# Editing a nanobody against human KIAA0147

The target is human KIAA0147 protein: GSSGSSGRHVACLARSERGLGFSIAGGKGSTPYRAGDAGIFVSRIAEGGAAHRAGTLQVGDRVLSINGVDVTEARHDHAVSLLTAASPTIALLLEREAGSGPSSG

The starting nanobody, numbered sequentially along its chain: QVQLVETGGGLVQAGGSLRLSCAASGNILDFDIMGWYRQAPGKQRELVAAIFIAGVTNYADSVQGRFTISRDNAKNAVYLQMNSLTPEDTAVYFCNARDDGLILGYPPYNYWGQGTQVTVSS

Predicted complex (target, then binder):
Amino acid sequence: GSSGSSGRHVACLARSERGLGFSIAGGKGSTPYRAGDAGIFVSRIAEGGAAHRAGTLQVGDRVLSINGVDVTEARHDHAVSLLTAASPTIALLLEREAGSGPSSG
Amino acid sequence: QVQLVETGGGLVQAGGSLRLSCAASGNILDFDIMGWYRQAPGKQRELVAAIFIAGVTNYADSVQGRFTISRDNAKNAVYLQMNSLTPEDTAVYFCNARDDGLILGYPPYNYWGQGTQVTVSS
């Protein structure tokens, strides 16, 4: 069945001189992270960066909003611009699928 | 400055296999995405397969199940294993490496190889 529900998760990050310490993949106008899915996903977490130290993001998390702006159908470049804006903090709404990786339904 | 060099192209009969290699002069682990694109005469360049730094892979529908992208960190190379080739797979195949450094505080980069010809005869 499909009863394994996704969990939504809020991550708040403080911007450092090294940025936020993660990368995104996907979004309209860019290489899809998953086939047939134009969503934006966390593709890398830089060791020692803000995202790594916070521990609230995982590779593969879908990004639903950035500082309240819906990015579920956004272009990749738009999401990057939101993440690189001069806000001192960034709040991300993320969706994390239960049982990602090794299957256990 | 990163250079990408593709090898392994050539002429092959339908139903055959080829393995493309992409050797990088820089560290391939510095890129968010590496991948293979192809361009047939008169058509736009299209994604064939991508591999993300964390190991997630993505394939065009037309090659799913026949092609496999892989990465060898020790040899600093990315590969495309192409099985069950058909004449519709005939194209120049390009290696691509990208990193969107803007979120990490660097300028973005996007590197392409020169391409290798794959020709599939019936």
């Amino acid at each position: 069945g499909s009863s394994g529900s996704s969990g939504r998760h809020v991550a708040c990050l403080a911007r450092s001189e090294r940025g936020l310490g993660f990368s995104i993949a996907g979004g309209k106008g860019s290489t899809p992270y998953r086939a047939g899915d134009a969503g934006i996903f966390v593709s890398r977490i830089a060791e020692g960066g803000a995202a790594h130290r916070a521990g609230t993001l995982q590779v593969g998390d879908r990004v639903l909003s950035i500082n309240g702006v819906d990015v579920t159908e956004a272009r990749h470049d738009h999401a990057v611009s939101l993440l690189t804006a001069a806000s001192p903090t960034i709040a991300l709404l993320l969706e994390r699928e239960a049982g990602s990786g090794p299957s256990s339904g | 400055q990163v250079q990408l060099v593709e090898t392994g192209g050539g002429l092959v009969q339908a139903g055959g296999s080829l393995r493309l290699s992409c050797a990088a002069s820089g560290n391939i682990l510095d890129f968010d995405i590496m991948g293979w694109y192809r361009q047939a005469p008169g058509k736009q360049r299209e994604l064939v397969a991508a591999i993300f730094i964390a190991g997630v892979t993505n394939y065009a529908d037309s090659v799913q199940g026949r092609f496999t992208i892989s990465r060898d960190n020790a040899k600093n190379a990315v590969y495309l294993q192409m099985n069950s080739l058909t004449p519709e797979d005939t194209a120049v195949y390009f290696c691509n490496a990208r990193d969107d450094g803007l979120i990490l505080g660097y300028p973005p980069y996007n590197y392409w190889g020169q391409g290798t010809q794959v020709t599939v005869s019936s």

All structures and binding effects here are predicted by computation, and none is measured in an experiment.

## Trial 1: Arg98→Lys and Tyr109→Arg

Both edits lie in the binder's CDR3, where Arg98 grazes target Ser30 and Thr31 and Tyr109 has no stable contact. The variant scores about level with the parent sequence and is not kept. Lys98 still brushes Thr31 and Arg109 stays unengaged, so both positions appear peripheral.

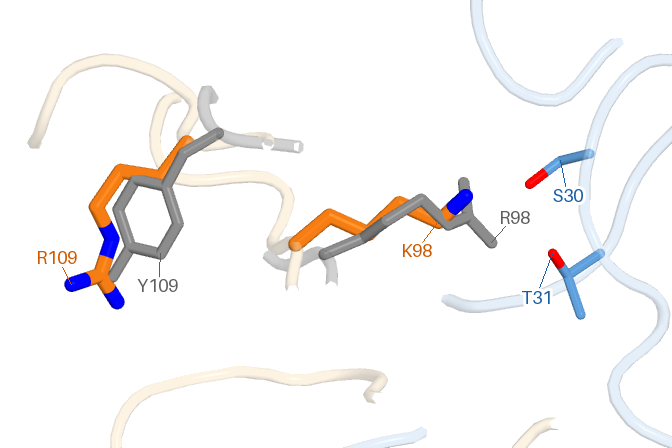
Arg98→Lys and Tyr109→Arg near target Ser30 and Thr31, with old side chains gray, new ones orange and target residues blue. These views use one predicted model apiece and draw its polar contacts as dashes; the text follows the consensus of the predictions, so the two can differ.

## Trial 2: Asp100→Pro and Leu102→Ile

In CDR3, Asp100 hydrogen-bonds to target His76, and both it and Leu102 lie against the helical Val80. The calculation disfavors the pair, which is dropped. No reliable binding geometry emerges. Proline cannot reproduce the carboxylate's hydrogen bond and isoleucine branches closer to the backbone, so either could disturb the loop.

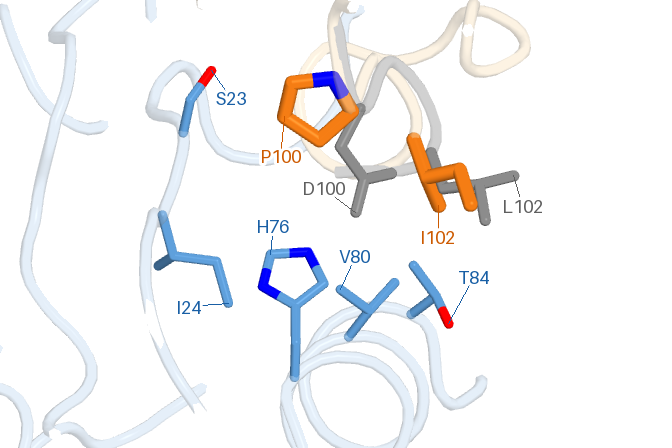
Asp100→Pro and Leu102→Ile with target Ser23, Ile24, His76, Val80 and Thr84.

## Trial 3: Asp99→Gln and Leu104→Trp

CDR3's Asp99 forms a salt bridge with target Arg44, while Leu104 rests against Gly21 and Phe22. Predicted binding is essentially unchanged, and the parent sequence stays. Gln99 has no lasting contact, Trp104 only skims target Arg18, and binder Phe52 gains packing against target Thr31. The original contacts may be dispensable, or their loss may be offset.

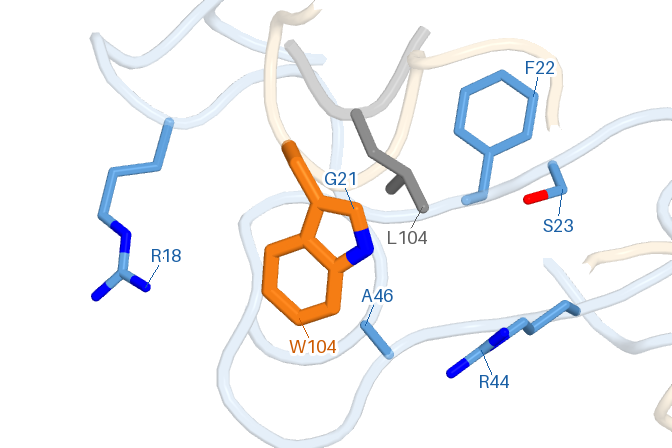
Leu104→Trp with target Arg18, Gly21, Phe22 and Arg44.

## Trial 4: Leu102→Thr and Leu104→Glu

These CDR3 leucines cover target Val80 and the Gly21–Phe22 stretch, respectively. The variant scores below the parent sequence and is discarded. Its placement on the target is uncertain, plausibly because polar side chains suit these nonpolar contacts poorly.

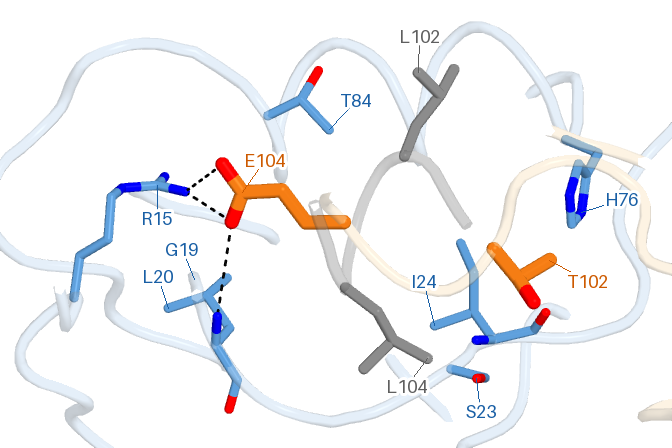
Leu102→Thr and Leu104→Glu with target Gly19, Leu20, Ile24 and Thr84.

## Trial 5: Asp99→Gln and Asp100→Ser

The binder's aspartates engage target Arg44 and His76, respectively, and Asp100 also touches Val80. Predicted binding is weaker without them, so both stay. The variant has no dependable docked structure. Since Gln99 is tolerated in trial 3, suspicion falls on the short, neutral Ser100, or on losing both charges together.

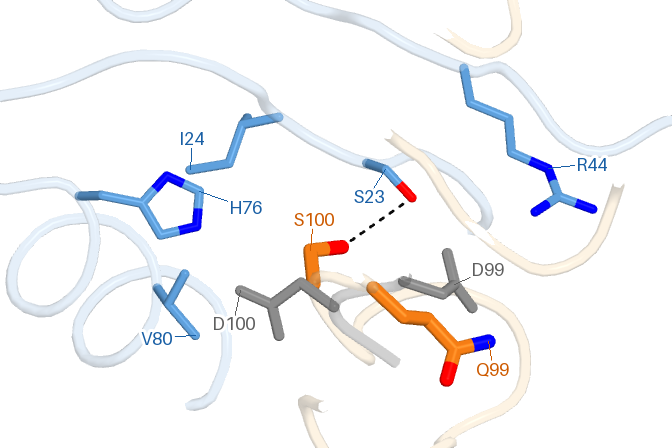
Asp99→Gln and Asp100→Ser with target Arg44, His76 and Val80.

## Trial 6: Ile53→Trp

Ile53, in CDR2, leans against Arg44 on a target strand. The calculation strongly favors tryptophan, and this variant becomes the parent sequence. Trp53 meets the same arginine, where its broad aromatic ring probably offers more surface and a cation–π interaction. Meanwhile, binder Ile33 gains packing against target Thr31 and framework Leu47 loses it.

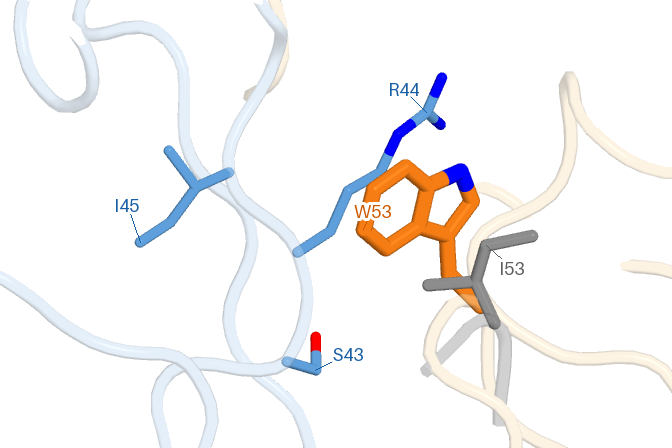
Ile53→Trp with target Ser43, Arg44 and Ile45.

## Trial 7: Trp53→Ile and Leu102→Gly

Binder Trp53 lies against target Arg44, and Leu102 now contacts the helix at Leu83 and Thr84. The variant scores far below the parent sequence and is set aside. The model cannot place it with confidence. Undoing the tryptophan gain could explain much of the drop, and removing the leucine side chain may add to it.

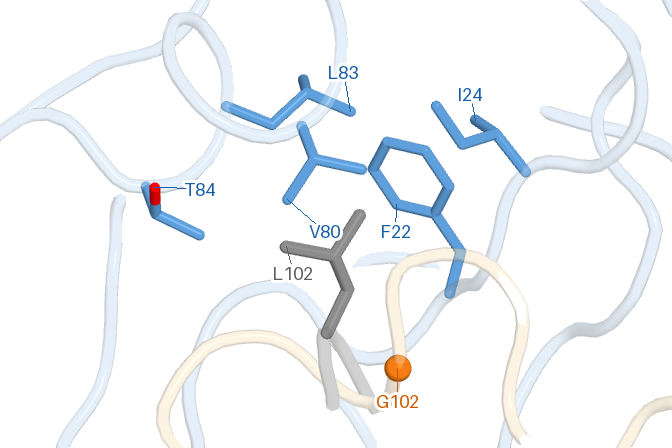
Leu102→Gly, overlaid on the parent's pose, with target Phe22, Ile24, Val80, Leu83 and Thr84.

## Trial 8: Arg98→His

In the current parent sequence, CDR3's Arg98 hydrogen-bonds to target Thr31. Histidine scores about the same and is not adopted. His98 makes no persistent contact, and binder Asp32 loses a salt bridge to target Arg44. Neither interaction seems essential in this setting.

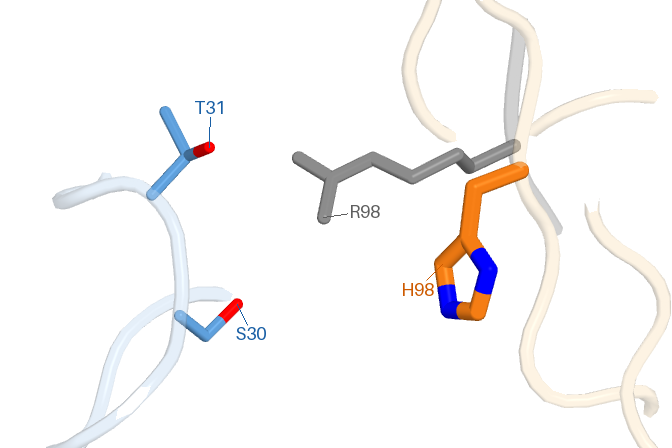
Arg98→His with target Ser30 and Thr31.

## Trial 9: Gly105→Ala and Tyr106→Gly

Within CDR3, Gly105 lightly touches target Arg18, and Tyr106 has no regular partner. Predicted binding is stronger, and both edits enter the parent sequence. Ala105 forms a main-chain hydrogen bond with Arg18, while Gly106 stays unengaged. Binder Phe52 gains contact with target Thr31, and Asp99 bridges to Arg44. Moving the flexible glycine along the loop may help it settle, though the edits cannot be separated.

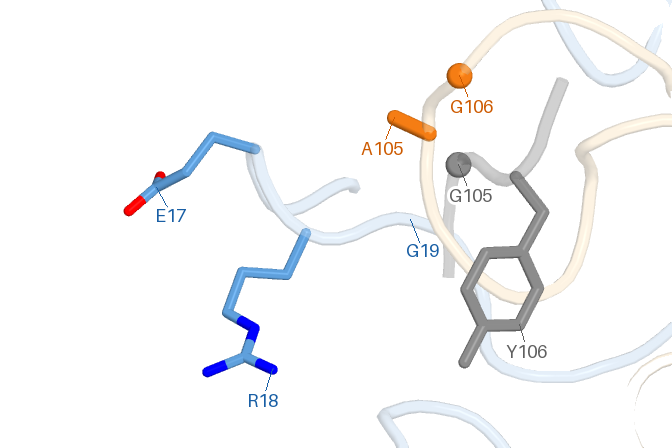
Gly105→Ala and Tyr106→Gly with target Glu17, Arg18 and Gly19.

## Trial 10: Asp32→Gly and Leu102→Ile

CDR1's Asp32 hydrogen-bonds to target Ser23 and pairs with Arg44. Binder Leu102 shares a backbone hydrogen bond with target Leu20 and touches Ser23 and Leu83. The calculation strongly disfavors the variant, leaving the parent sequence in place. No trustworthy complex results. Glycine removes the carboxylate and isoleucine reshapes a close contact, so either may be responsible.

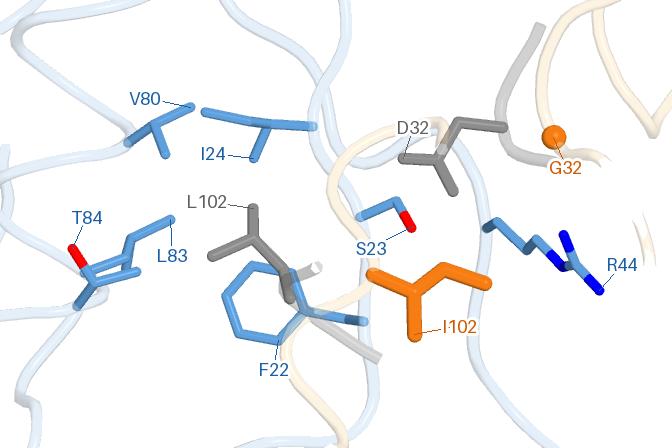
Asp32→Gly and Leu102→Ile with target Ser23, Arg44, Val80 and Leu83.

## Trial 11: Asp32→Arg and Leu104→Phe

Binder Asp32 engages target Ser23 and Arg44, whereas Leu104 now only brushes Arg18 and Gly19. Predicted binding is much weaker, and neither edit is kept. The binding geometry is unresolved. A positive charge facing Arg44 is the likelier cause, since position 104 accommodates an aromatic residue in trial 3, albeit in an earlier background.

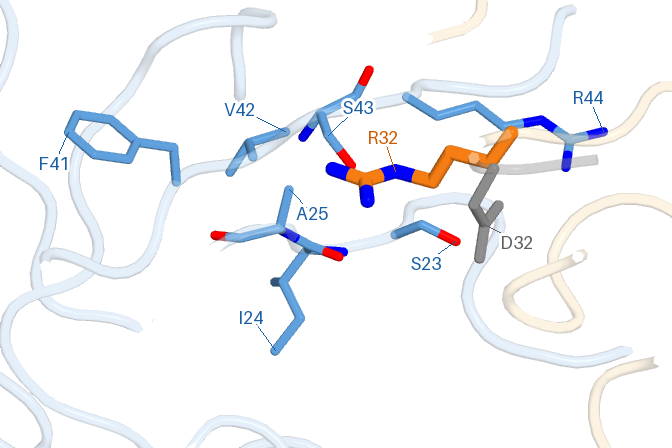
Asp32→Arg, overlaid on the parent's pose, with target Ser23, Ala25, Ser43 and Arg44.

## Trial 12: Phe31→Ala and Ala50→Arg

CDR1's Phe31 grazes target Arg44, and CDR2's Ala50 grazes target Thr31. This pair scores well below the parent sequence and is dropped.

Ala31 remains marginal, while Arg50 contacts and hydrogen-bonds to Thr31. Binder Asp30 gains a salt bridge to Arg44, and Ala105 gains packing against Arg18. However, binder Ile33 and Phe52 lose Thr31, and Leu29 loses its backbone bond to Arg44. The long arginine may displace useful packing, or Phe31 may help shape CDR1.

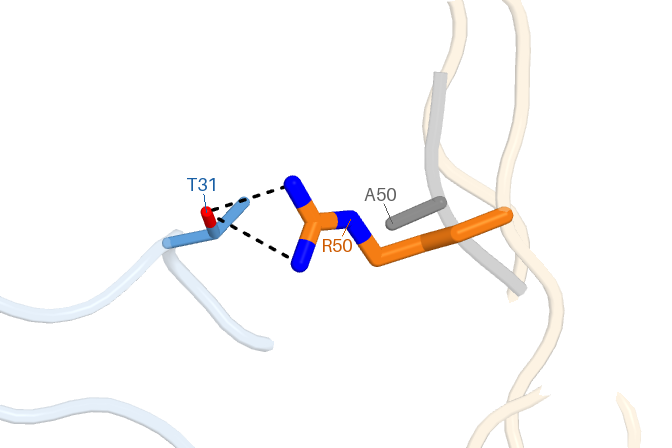
Ala50→Arg with target Thr31.

## Trial 13: Leu29→Ser and Val56→Asn

The backbone of CDR1's Leu29 hydrogen-bonds to target Arg44, and CDR2's Val56 sits against target Tyr33. The edits are heavily disfavored by the calculation and are not retained.

Asn56 keeps the Tyr33 contact and adds hydrogen bonds to it, but Ser29 disengages. Binder Asp30 trades its backbone bond to Arg44 for a salt bridge, and Ile33 and Phe52 lose target Thr31. A rearranged CDR1 may cost more than the new bonds repay.

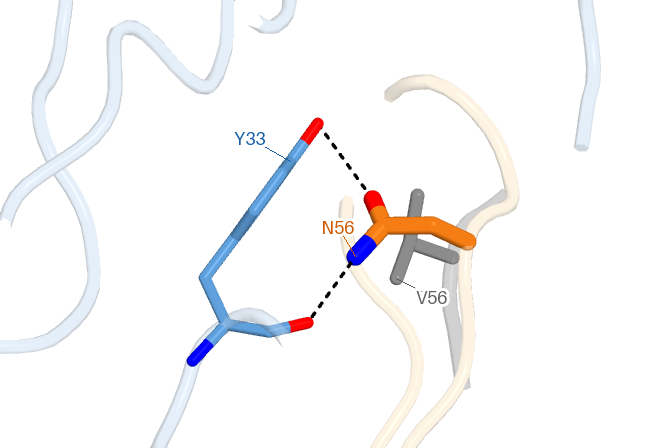
Val56→Asn with target Tyr33.

## Trial 14: Ala54→Gly and Ala105→Asp

CDR2's Ala54 lies at the edge of target Tyr33, Ser43 and Val59, and CDR3's Ala105 bonds backbone to backbone with Arg18. Predicted binding is far weaker, so the parent sequence stands.

Gly54 only skims Ser43, and Asp105 brushes Arg18 and Gly19 without forming a salt bridge. Binder Asp99 loses Arg44, Asp100 loses Val80, and Leu102 loses its bond to Leu20. This suggests that CDR3 is unseated, though Gly54 may contribute to the drop.

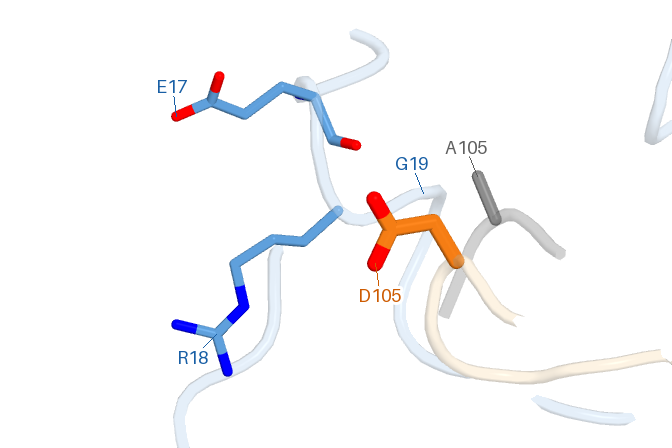
Ala105→Asp with target Glu17, Arg18 and Gly19.

## Trial 15: Leu29→Ile and Arg98→Lys

Binder Leu29 bonds through its backbone to target Arg44, and Arg98 hydrogen-bonds to target Thr31. Despite the conservative chemistry, the variant scores far below the parent sequence and is discarded.

Neither new residue holds a contact. Binder Asp30 again swaps its backbone bond for a salt bridge, Asp99 loses Arg44, and Leu102 loses its bond to Leu20. Position 98 tolerates earlier changes, so the likelier explanation is that Leu29 helps position the CDR1 backbone.

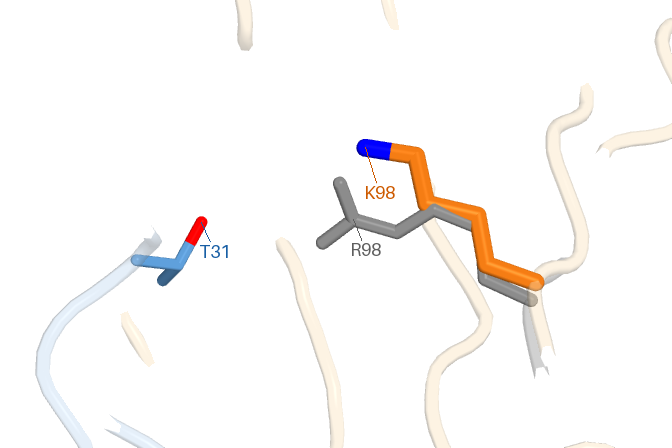
Arg98→Lys with target Thr31.

## Trial 16: Ala54→Ser and Ala105→Gly

Binder Ala54 lightly contacts target Tyr33, Ser43 and Val59, and Ala105 has its main-chain bond to Arg18. The calculation favors this variant, which becomes the parent sequence. Ser54 hydrogen-bonds to Tyr33, while the restored Gly105 merely grazes Arg18 and Gly19. The added hydroxyl is a plausible but unisolated source of the gain, and the Arg18 bond appears dispensable.

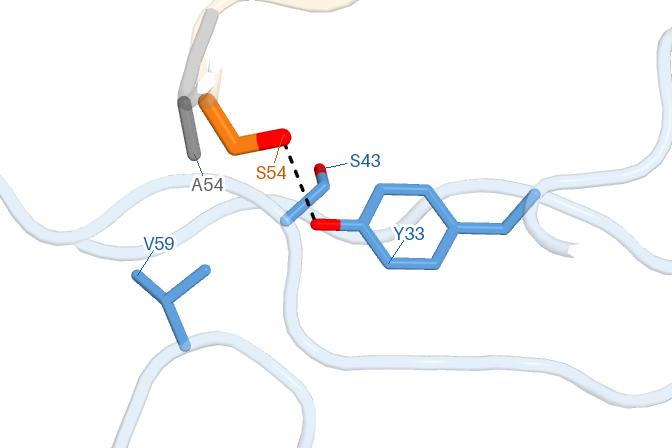
Ala54→Ser with target Tyr33, Ser43 and Val59.

## Trial 17: Leu102→Gly

Binder Leu102 bonds to the backbone of target Leu20 and nestles against Ser23, Val80 and Leu83. With glycine, predicted binding is much weaker, and leucine is retained.

Gly102 only brushes Gly19 and Thr84. Binder Ile103 takes over the Leu20 bond and moves from Gly21 and Arg44 to Ile24 and Leu83, while Asp100 loses Val80. The loop seems to slip by a residue to fill the vacancy, implying that the leucine side chain anchors it.

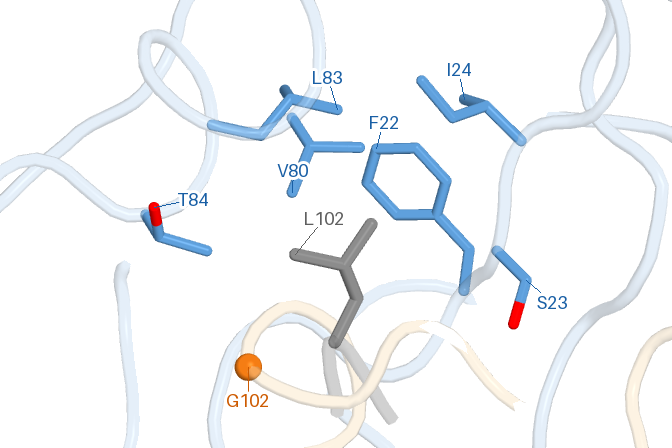
Leu102→Gly with target Phe22, Ser23, Ile24, Val80, Leu83 and Thr84.

## The resulting design

The best design comes from trial 16 and carries Ile53→Trp, Ala54→Ser and Tyr106→Gly. It scores far above the start, with a confidently predicted interface.

Final sequence: QVQLVETGGGLVQAGGSLRLSCAASGNILDFDIMGWYRQAPGKQRELVAAIFWSGVTNYADSVQGRFTISRDNAKNAVYLQMNSLTPEDTAVYFCNARDDGLILGGPPYNYWGQGTQVTVSS

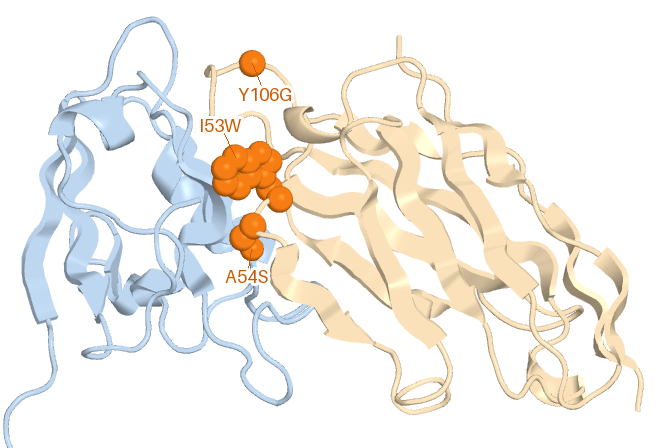
The final complex, with the target pale blue, the binder pale orange and the side chains that differ from the start as orange spheres.

## What this target wants from a binder

The predictions favor a CDR3 that runs between the target's Leu20–Ser23 stretch and its helix. Binder Leu102 and Ile103 hydrogen-bond to the backbones of Leu20 and Gly21, respectively, and supply hydrophobic bulk, while Asp100 reaches His76. Leu102 is the best-supported anchor, as every variant replacing it is disfavored.

Around target Arg44, the predictions favor a large aromatic residue at binder position 53, the clearest single gain. Asp32 and Asp99 add salt bridges, with Asp99 appearing replaceable, and the backbones of Leu29 and Asp30 add hydrogen bonds. At the target's Thr31–Tyr33 loop, the favored design uses nonpolar Ile33, Leu47, Phe52 and Val56, with hydrogen bonds from Asn58 and a small hydroxyl side chain at 54. Glycine at binder position 106 is favored alongside glycine or alanine at 105.

The calculations argue against removing the side chain at binder position 102. Paired edits also suggest avoiding replacements of Leu29, Asp32 or Asp100, a bulky residue at 50, and acidic residues at 104 or 105. New hydrogen bonds or salt bridges do not ensure stronger predicted binding when existing packing and backbone contacts are lost.